Side-chain replacements in a minibinder against profilin

The target is profilin from Circinella minor.

Target sequence: MKTKQDTNGETVIDWQSYVDDDLMGSSRVNEAAIYDFNGSKLASTPDFTISDSEFKEIANGFNGTAPFTEKKDVTIVETPYSTVSSDDKELFSGESISGGVLIYKTGAVYLIVTYDDSIEPEACKSAVESLTEYFKDEGW

Starting binder sequence: MKFKSKEEELRYLIRKFRRSLRAFIYYGEKAAEQGGGYLEIVRNNESKAIKFLRKIIEVLENQ

The predicted pose of the binder on its target:
Amino acid sequence: MKTKQDTNGETVIDWQSYVDDDLMGSSRVNEAAIYDFNGSKLASTPDFTISDSEFKEIANGFNGTAPFTEKKDVTIVETPYSTVSSDDKELFSGESISGGVLIYKTGAVYLIVTYDDSIEPEACKSAVESLTEYFKDEGW
Amino acid sequence: MKFKSKEEELRYLIRKFRRSLRAFIYYGEKAAEQGGGYLEIVRNNESKAIKFLRKIIEVLENQ
């Protein structure tokens, strides 16, 4: 478990270290973010921020209000992604002209990662699934 | 990649350039603080930033 001290001296989860070490350190991920279910960014690679409308679309895709399969694409940080596959409860996989996006839902957060032409899609998927399973085992 | 206009292409390329440059700076600082574990990320983002900058220049120099 990776932790840090907040401004009040309390021990909290160091979400940024999971992005930087576990995702980016794998060399299998181009960009990444972790969001809570309220739409607050817990961590990300630089300049990778989901807008409020983009977040609402992700949340509605997973809760069944607006299933991903009923959309032409899903826009993530201003890039449209066409649905490749979706487990409506836990996984969205999309492709763009320059790469793809994977979004995993855990018990507490969304893990959002991208890959580009230099990264094999299955390598990216393997890296993010490993972290997703760790989060679920921790109760996150 | 196919864009509807030169302006749309430039906005995309500038966004990609900015993102790569900021990642280069951020992970460069982490490499300096924590050793060489981030050097591949730093090199990759440097390469991407240069690539996008070259593409921006090509678009501006082509009618």

All structures and effects on binding described here are computed, so they are plausible estimates and not measurements.

Round 1 makes the binder replacement Glu40→Gln, and the predicted consequence for complex formation is no real difference. On helix 2, the glutamate hydrogen-bonds to target Ser27, whereas the glutamine only grazes it, which suggests that this bond contributes little. The baseline, meaning the best design so far, remains the starting sequence.

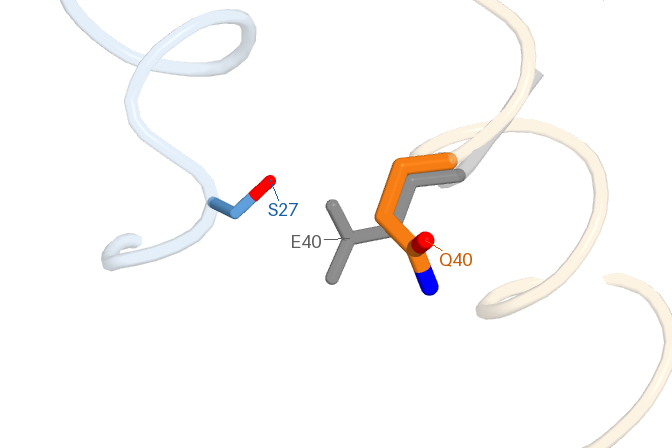
Glu40→Gln beside target Ser27, with the old side chain in gray, the new one in orange and the target in blue. Each close-up shows one of several predicted models, with close polar atoms joined by dashes; the text goes by what most predictions agree on, which may be fewer bonds.

With Arg18→Asn in round 2, modelled binding comes out about equal to the baseline. This helix 1 position trades a salt bridge with target Asp47 for a hydrogen bond. Binder Arg19 also loses its packing against target Glu31 and its hydrogen bond to the Asp47 backbone, apparently at little cost. The replacement is not kept.

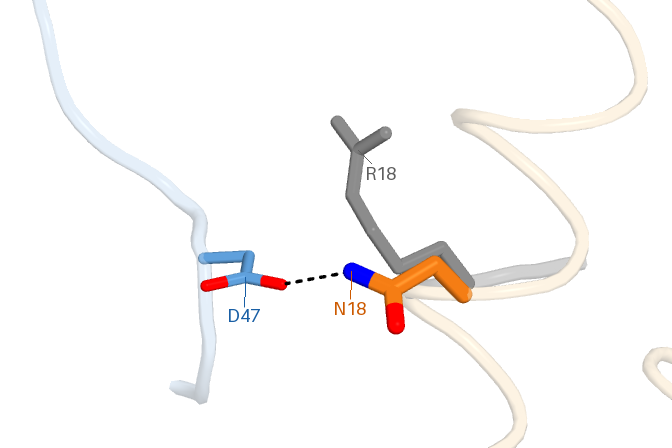
Arg18→Asn next to target Asp47.

In round 3, the expected effect of Tyr27→Val and Tyr38→Leu on affinity is severely detrimental. In the baseline, Tyr27 on helix 1 hydrogen-bonds to target Asp20 and rests against Asp20 and Met24, while Tyr38 on helix 2 touches Asp20 and hydrogen-bonds to target Asp21. The variant cannot be placed reliably on profilin. Aliphatic side chains cannot make those bonds, but the blame cannot be divided between them.

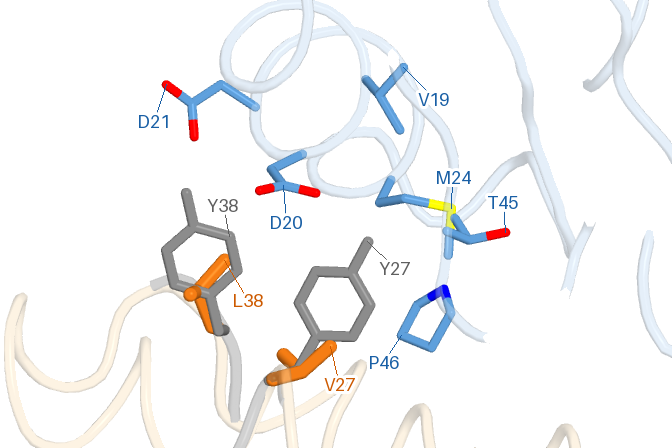
Tyr27→Val and Tyr38→Leu, laid onto the baseline pose near target Asp20, Asp21 and Met24.

Round 4 tries Tyr27→Ser alone, and the predicted consequence is a large loss of binding. Again no trustworthy bound arrangement emerges, so changing this tyrosine is enough to unsettle the model. Serine has a hydroxyl, but is probably too short to reach target Asp20 or cover Met24.

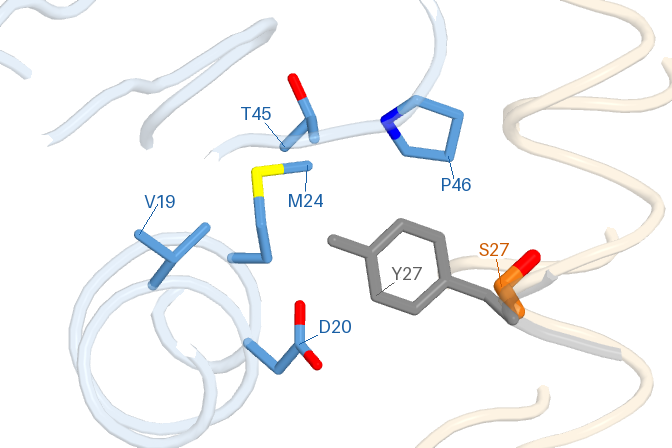
Tyr27→Ser, laid onto the baseline pose near target Asp20 and Met24.

With Tyr27→Leu and Lys30→Tyr in round 5, computed binding comes out far weaker than the baseline, and the binder's placement is uncertain. Leucine is hydrophobic but cannot hydrogen-bond to target Asp20. Binder Lys30, on helix 1, lies against that same aspartate and forms a salt bridge that a neutral tyrosine cannot supply. Either loss could contribute.

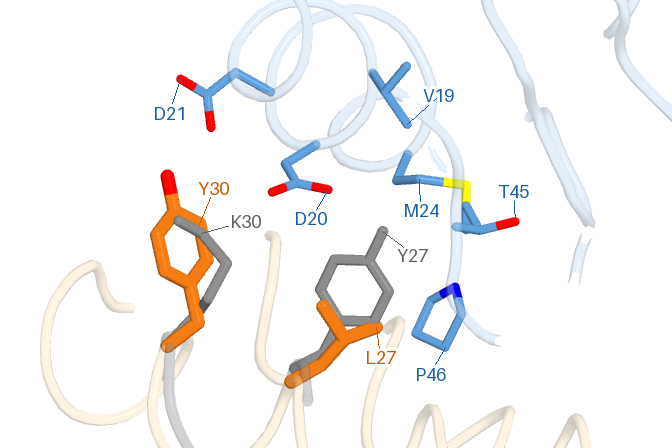
Tyr27→Leu and Lys30→Tyr, laid onto the baseline pose around target Asp20, Asp21 and Met24.

In round 6, the expected effect of Glu40→Asp and Lys48→Glu on affinity is detrimental. The shorter Asp40 gives up the hydrogen bond to target Ser27. Lys48, also on helix 2, hydrogen-bonds to target Asn30 and pairs with Asp116, whereas glutamate puts a negative charge beside that aspartate. Binder Arg19 loses its backbone hydrogen bond too. Given round 1, the charge reversal is the likelier cause, although it is not tested alone.

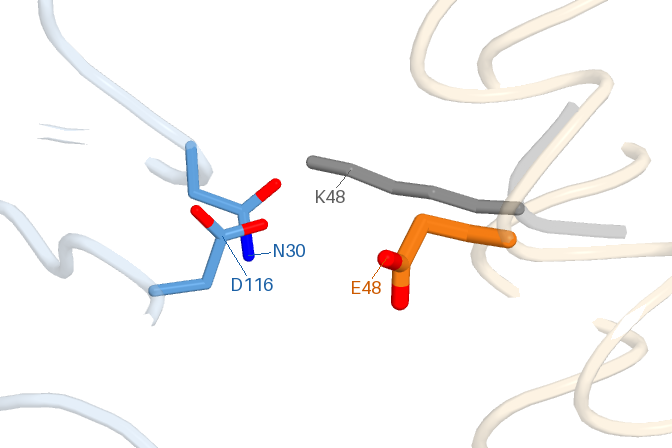
Lys48→Glu with target Asn30 and Asp116.

Round 7 combines Ala23→Val with Tyr38→Glu, and the prediction for complex formation is a loss. On helix 1, valine touches target Pro46 as alanine does. Glu38 finds no lasting partner in place of the tyrosine's contacts with target Asp20 and Asp21, and binder Arg19 again loses its backbone bond. A carboxylate plausibly suits this acidic patch poorly, though valine may share the blame.

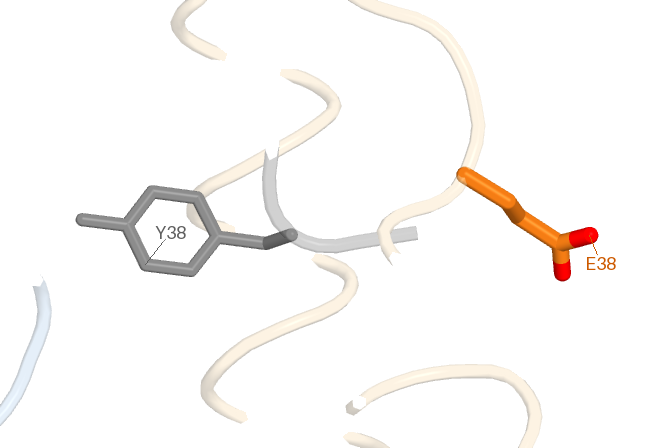
Tyr38→Glu, with the old binder laid onto the new pose and no target residue near enough to draw.

With Arg15→Lys in round 8, predicted binding comes out level with the baseline. Either side chain reaches from helix 1 to lie against target Glu78 and form a salt bridge, so a long, positively charged residue seems sufficient here. Arg15 stays.

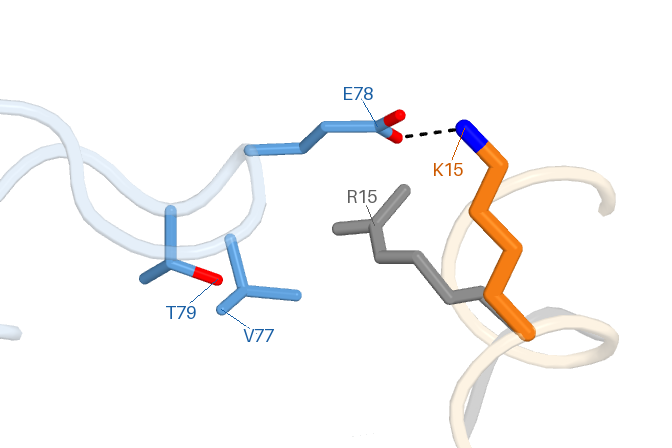
Arg15→Lys beside target Val77, Glu78 and Thr79.

In round 9, Arg19→Lys has a detrimental effect on computed affinity. Arg19, on helix 1, nestles against target Glu31, Asp47 and Phe48, forming a salt bridge with Glu31 and a hydrogen bond to the Asp47 backbone. Lysine retains only the salt bridge and the packing against Asp47. Charge alone is apparently not enough, and the broad, flat guanidinium group probably helps by engaging more of the surface.

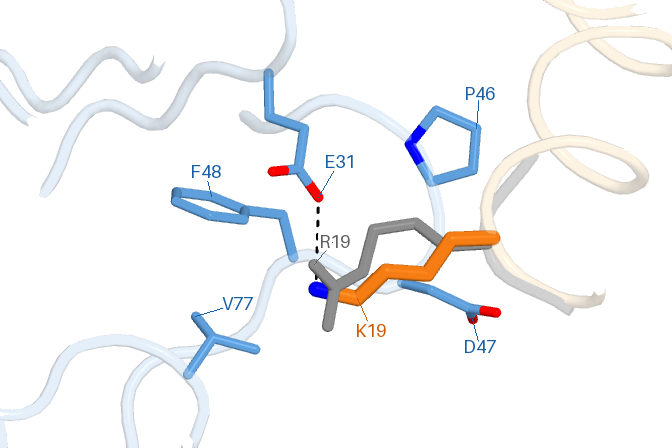
Arg19→Lys among target Glu31, Asp47 and Phe48.

Round 10 pairs Tyr27→Phe with Ile41→Tyr, and the modelled consequence is a large loss of binding, with no dependable placement. Phenylalanine keeps the ring but lacks the hydroxyl that bonds to target Asp20. Ile41, on helix 2, sits against target Met24, where a bulkier tyrosine might crowd the interface. This pair cannot distinguish the two explanations.

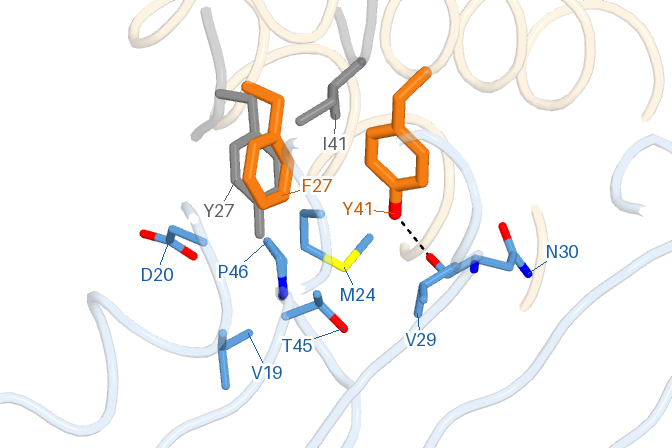
Tyr27→Phe and Ile41→Tyr near target Asp20, Met24 and Asn30.

With Arg22→Glu and Glu40→Met in round 11, predicted binding comes out about the same as the baseline. Position 22, on helix 1, loses its packing and salt bridge with target Asp47 and merely brushes Pro46. Met40 gives up the hydrogen bond to target Ser27. These polar contacts look dispensable, but neither replacement is adopted.

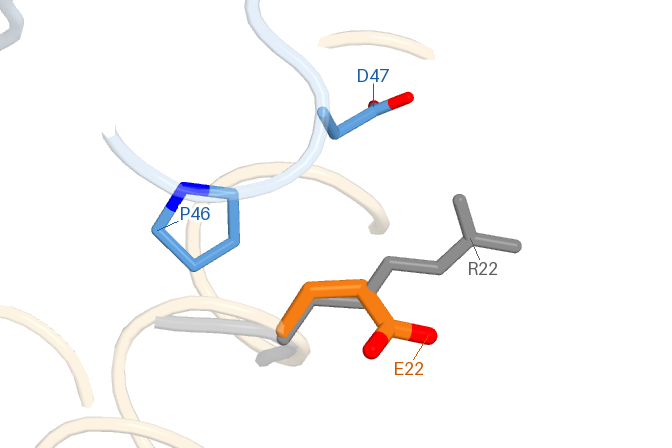
Arg22→Glu beside target Pro46 and Asp47.

In round 12, the expected effect of Tyr27→Trp and Ile41→Tyr on affinity is strongly detrimental. The model offers no convincing complex. Both original residues lean on target Met24, so enlarging them together may overfill that space, and tryptophan cannot present a hydroxyl to target Asp20.

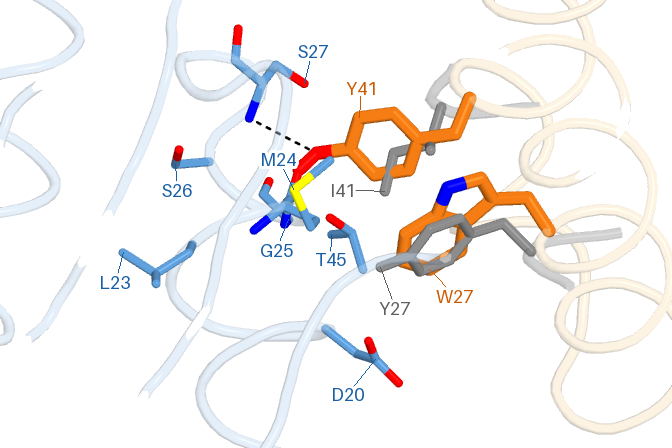
Tyr27→Trp and Ile41→Tyr near target Asp20, Met24 and Ser27.

Round 13 introduces Met1→Leu and Arg19→Tyr, with no appreciable difference predicted for complex formation. In the binder's N-terminal loop, leucine touches target Ile97 as methionine does. Tyr19 loses the salt bridge, but lies against target Asn30, Glu31, Thr45 and Pro46 and hydrogen-bonds to Thr45 and the Asn30 backbone. Binder Arg15 gains a hydrogen bond to target Thr79, while binder Ala23 leaves Pro46. Broad contact may compensate for the missing charge. The baseline is unchanged.

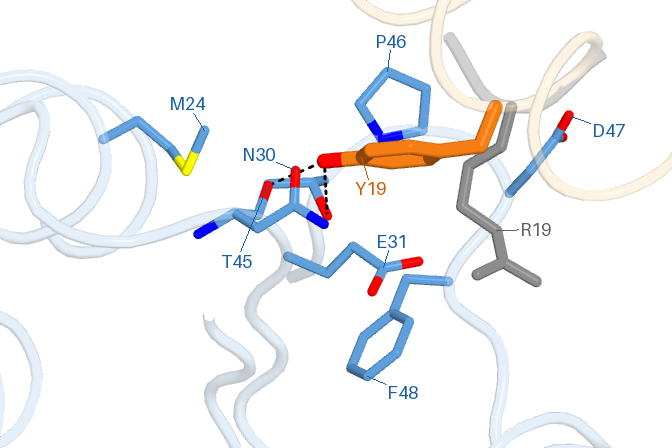
Arg19→Tyr among target Asn30, Glu31, Thr45 and Pro46.

With Tyr27→His in round 14, computed binding comes out far weaker than the baseline, and the new contacts cannot be read reliably. Histidine is aromatic and can donate a hydrogen bond, but it is shorter and more polar than tyrosine. It probably cannot reach target Asp20 while also covering Met24.

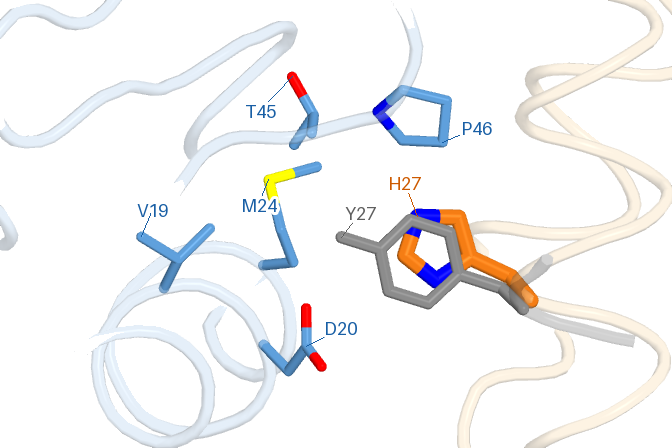
Tyr27→His near target Asp20 and Met24.

In round 15, essentially no effect on affinity is expected from Lys2→Arg and Arg18→Val. Loop position 2 has no persistent contact with profilin in either form. Val18 gives up the salt bridge and scarcely reaches target Asp47, supporting the inference from round 2 that this bridge matters little. Neither replacement is kept.

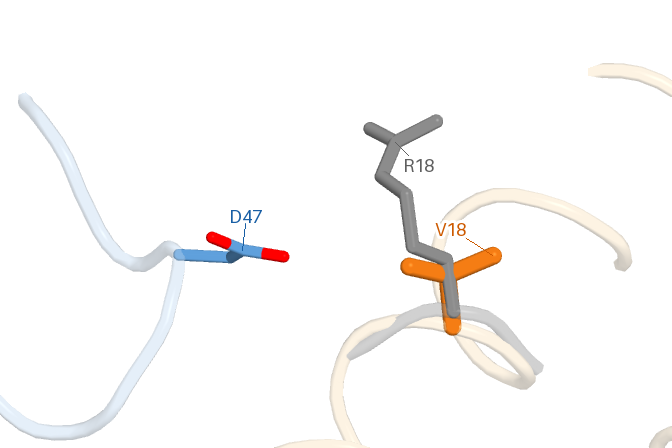
Arg18→Val next to target Asp47.

Round 16 tries Tyr26→Phe with Ile41→Leu, and the predicted consequence is a loss of binding. On helix 1, Phe26 still lies against target Asp20 and Pro46 and adds Gln16, but the hydrogen bond to Asp20 is gone. Leu41 still meets target Met24. Elsewhere, binder Tyr38 stops packing against Asp20, and binder Glu40 loses its bond to target Ser27. The missing hydroxyl is a plausible cause, as is an altered fit of helix 2.

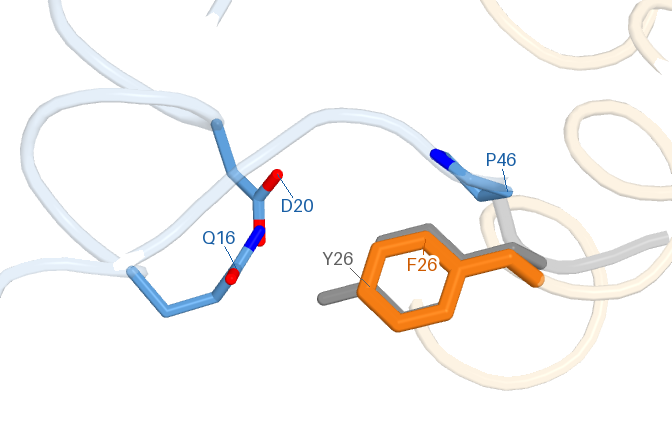
Tyr26→Phe with target Gln16, Asp20 and Pro46.

With Met1→Leu and Arg22→Ala in round 17, modelled binding comes out stronger than the baseline. Leu1 preserves the contact with target Ile97. Ala22 surrenders the packing and salt bridge with target Asp47, and only skims that residue and Pro46. These contacts do not explain the gain, and neither replacement is tested alone. Both are carried into the new baseline.

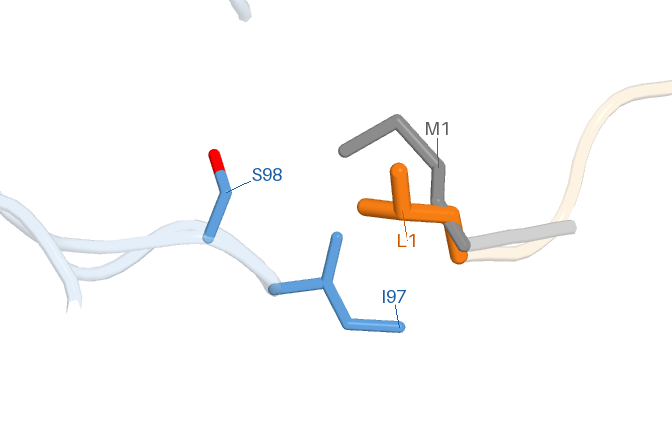
Met1→Leu beside target Ile97 and Ser98.

In round 18, the expected effect of Lys48→Arg on affinity is beneficial. Arginine keeps the hydrogen bond to target Asn30 and the salt bridge with Asp116, and adds packing against Asn30. New salt bridges join binder Lys16 to target Glu31 and binder Lys51 to target Asp117, although binder Tyr38 no longer rests on target Asp20. The larger cationic group may seat helix 2 better beside the acidic loop. The replacement is kept.

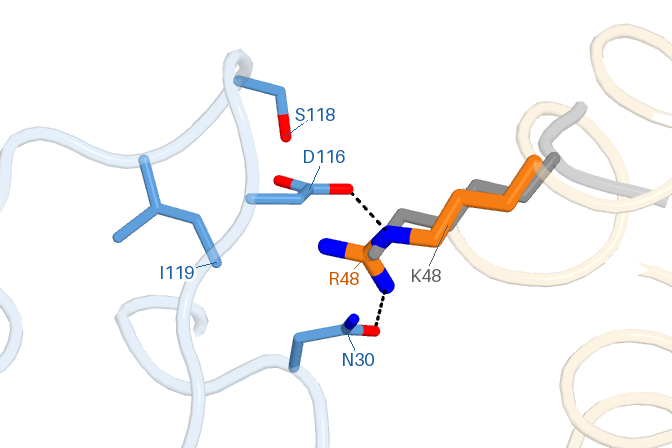
Lys48→Arg with target Asn30, Asp116, Ser118 and Ile119.

The best design overall carries Met1→Leu, Arg22→Ala and Lys48→Arg. It is predicted to bind far better than the starting design, and its interface is modelled with confidence.

Final binder sequence: LKFKSKEEELRYLIRKFRRSLAAFIYYGEKAAEQGGGYLEIVRNNESRAIKFLRKIIEVLENQ

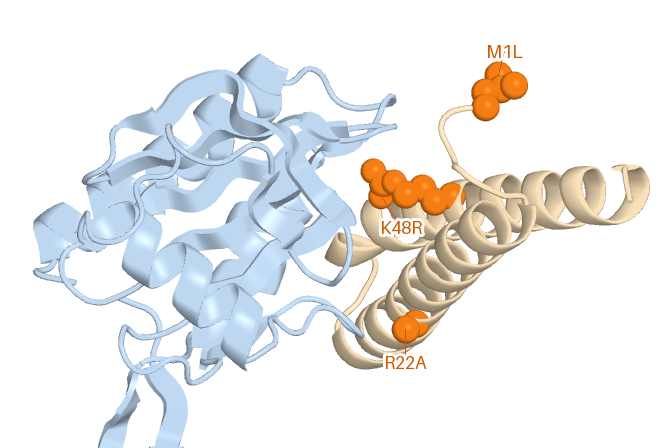
The whole final complex, with profilin in pale blue, the binder in pale orange and the side chains that differ from the start as orange spheres.

The predictions favor, above all, tyrosine at binder position 27, where it hydrogen-bonds to target Asp20 and covers Met24. Every variant lacking it fares far worse. Around it, they favor keeping binder Tyr26, Lys30 and Tyr38 as partners for target Asp20 and Asp21, and binder Ile41 against Met24, although that evidence comes from paired replacements.

Elsewhere, this acidic surface is predicted to suit well-placed positive charges on the binder: arginine at 48 facing target Asn30 and Asp116, and arginine or lysine at 15 facing target Glu78. Binder position 19 seems to need a large side chain that both packs broadly and hydrogen-bonds, such as arginine or perhaps tyrosine. Positions 18, 22 and 40 tolerate losing their polar contacts, and alanine at 22 is favored together with leucine at 1. The predictions argue against replacing Tyr27 or putting lysine at 19 and, less certainly, against removing the hydroxyl at 26, adding bulk at 41, or placing acidic side chains at 38 or 48.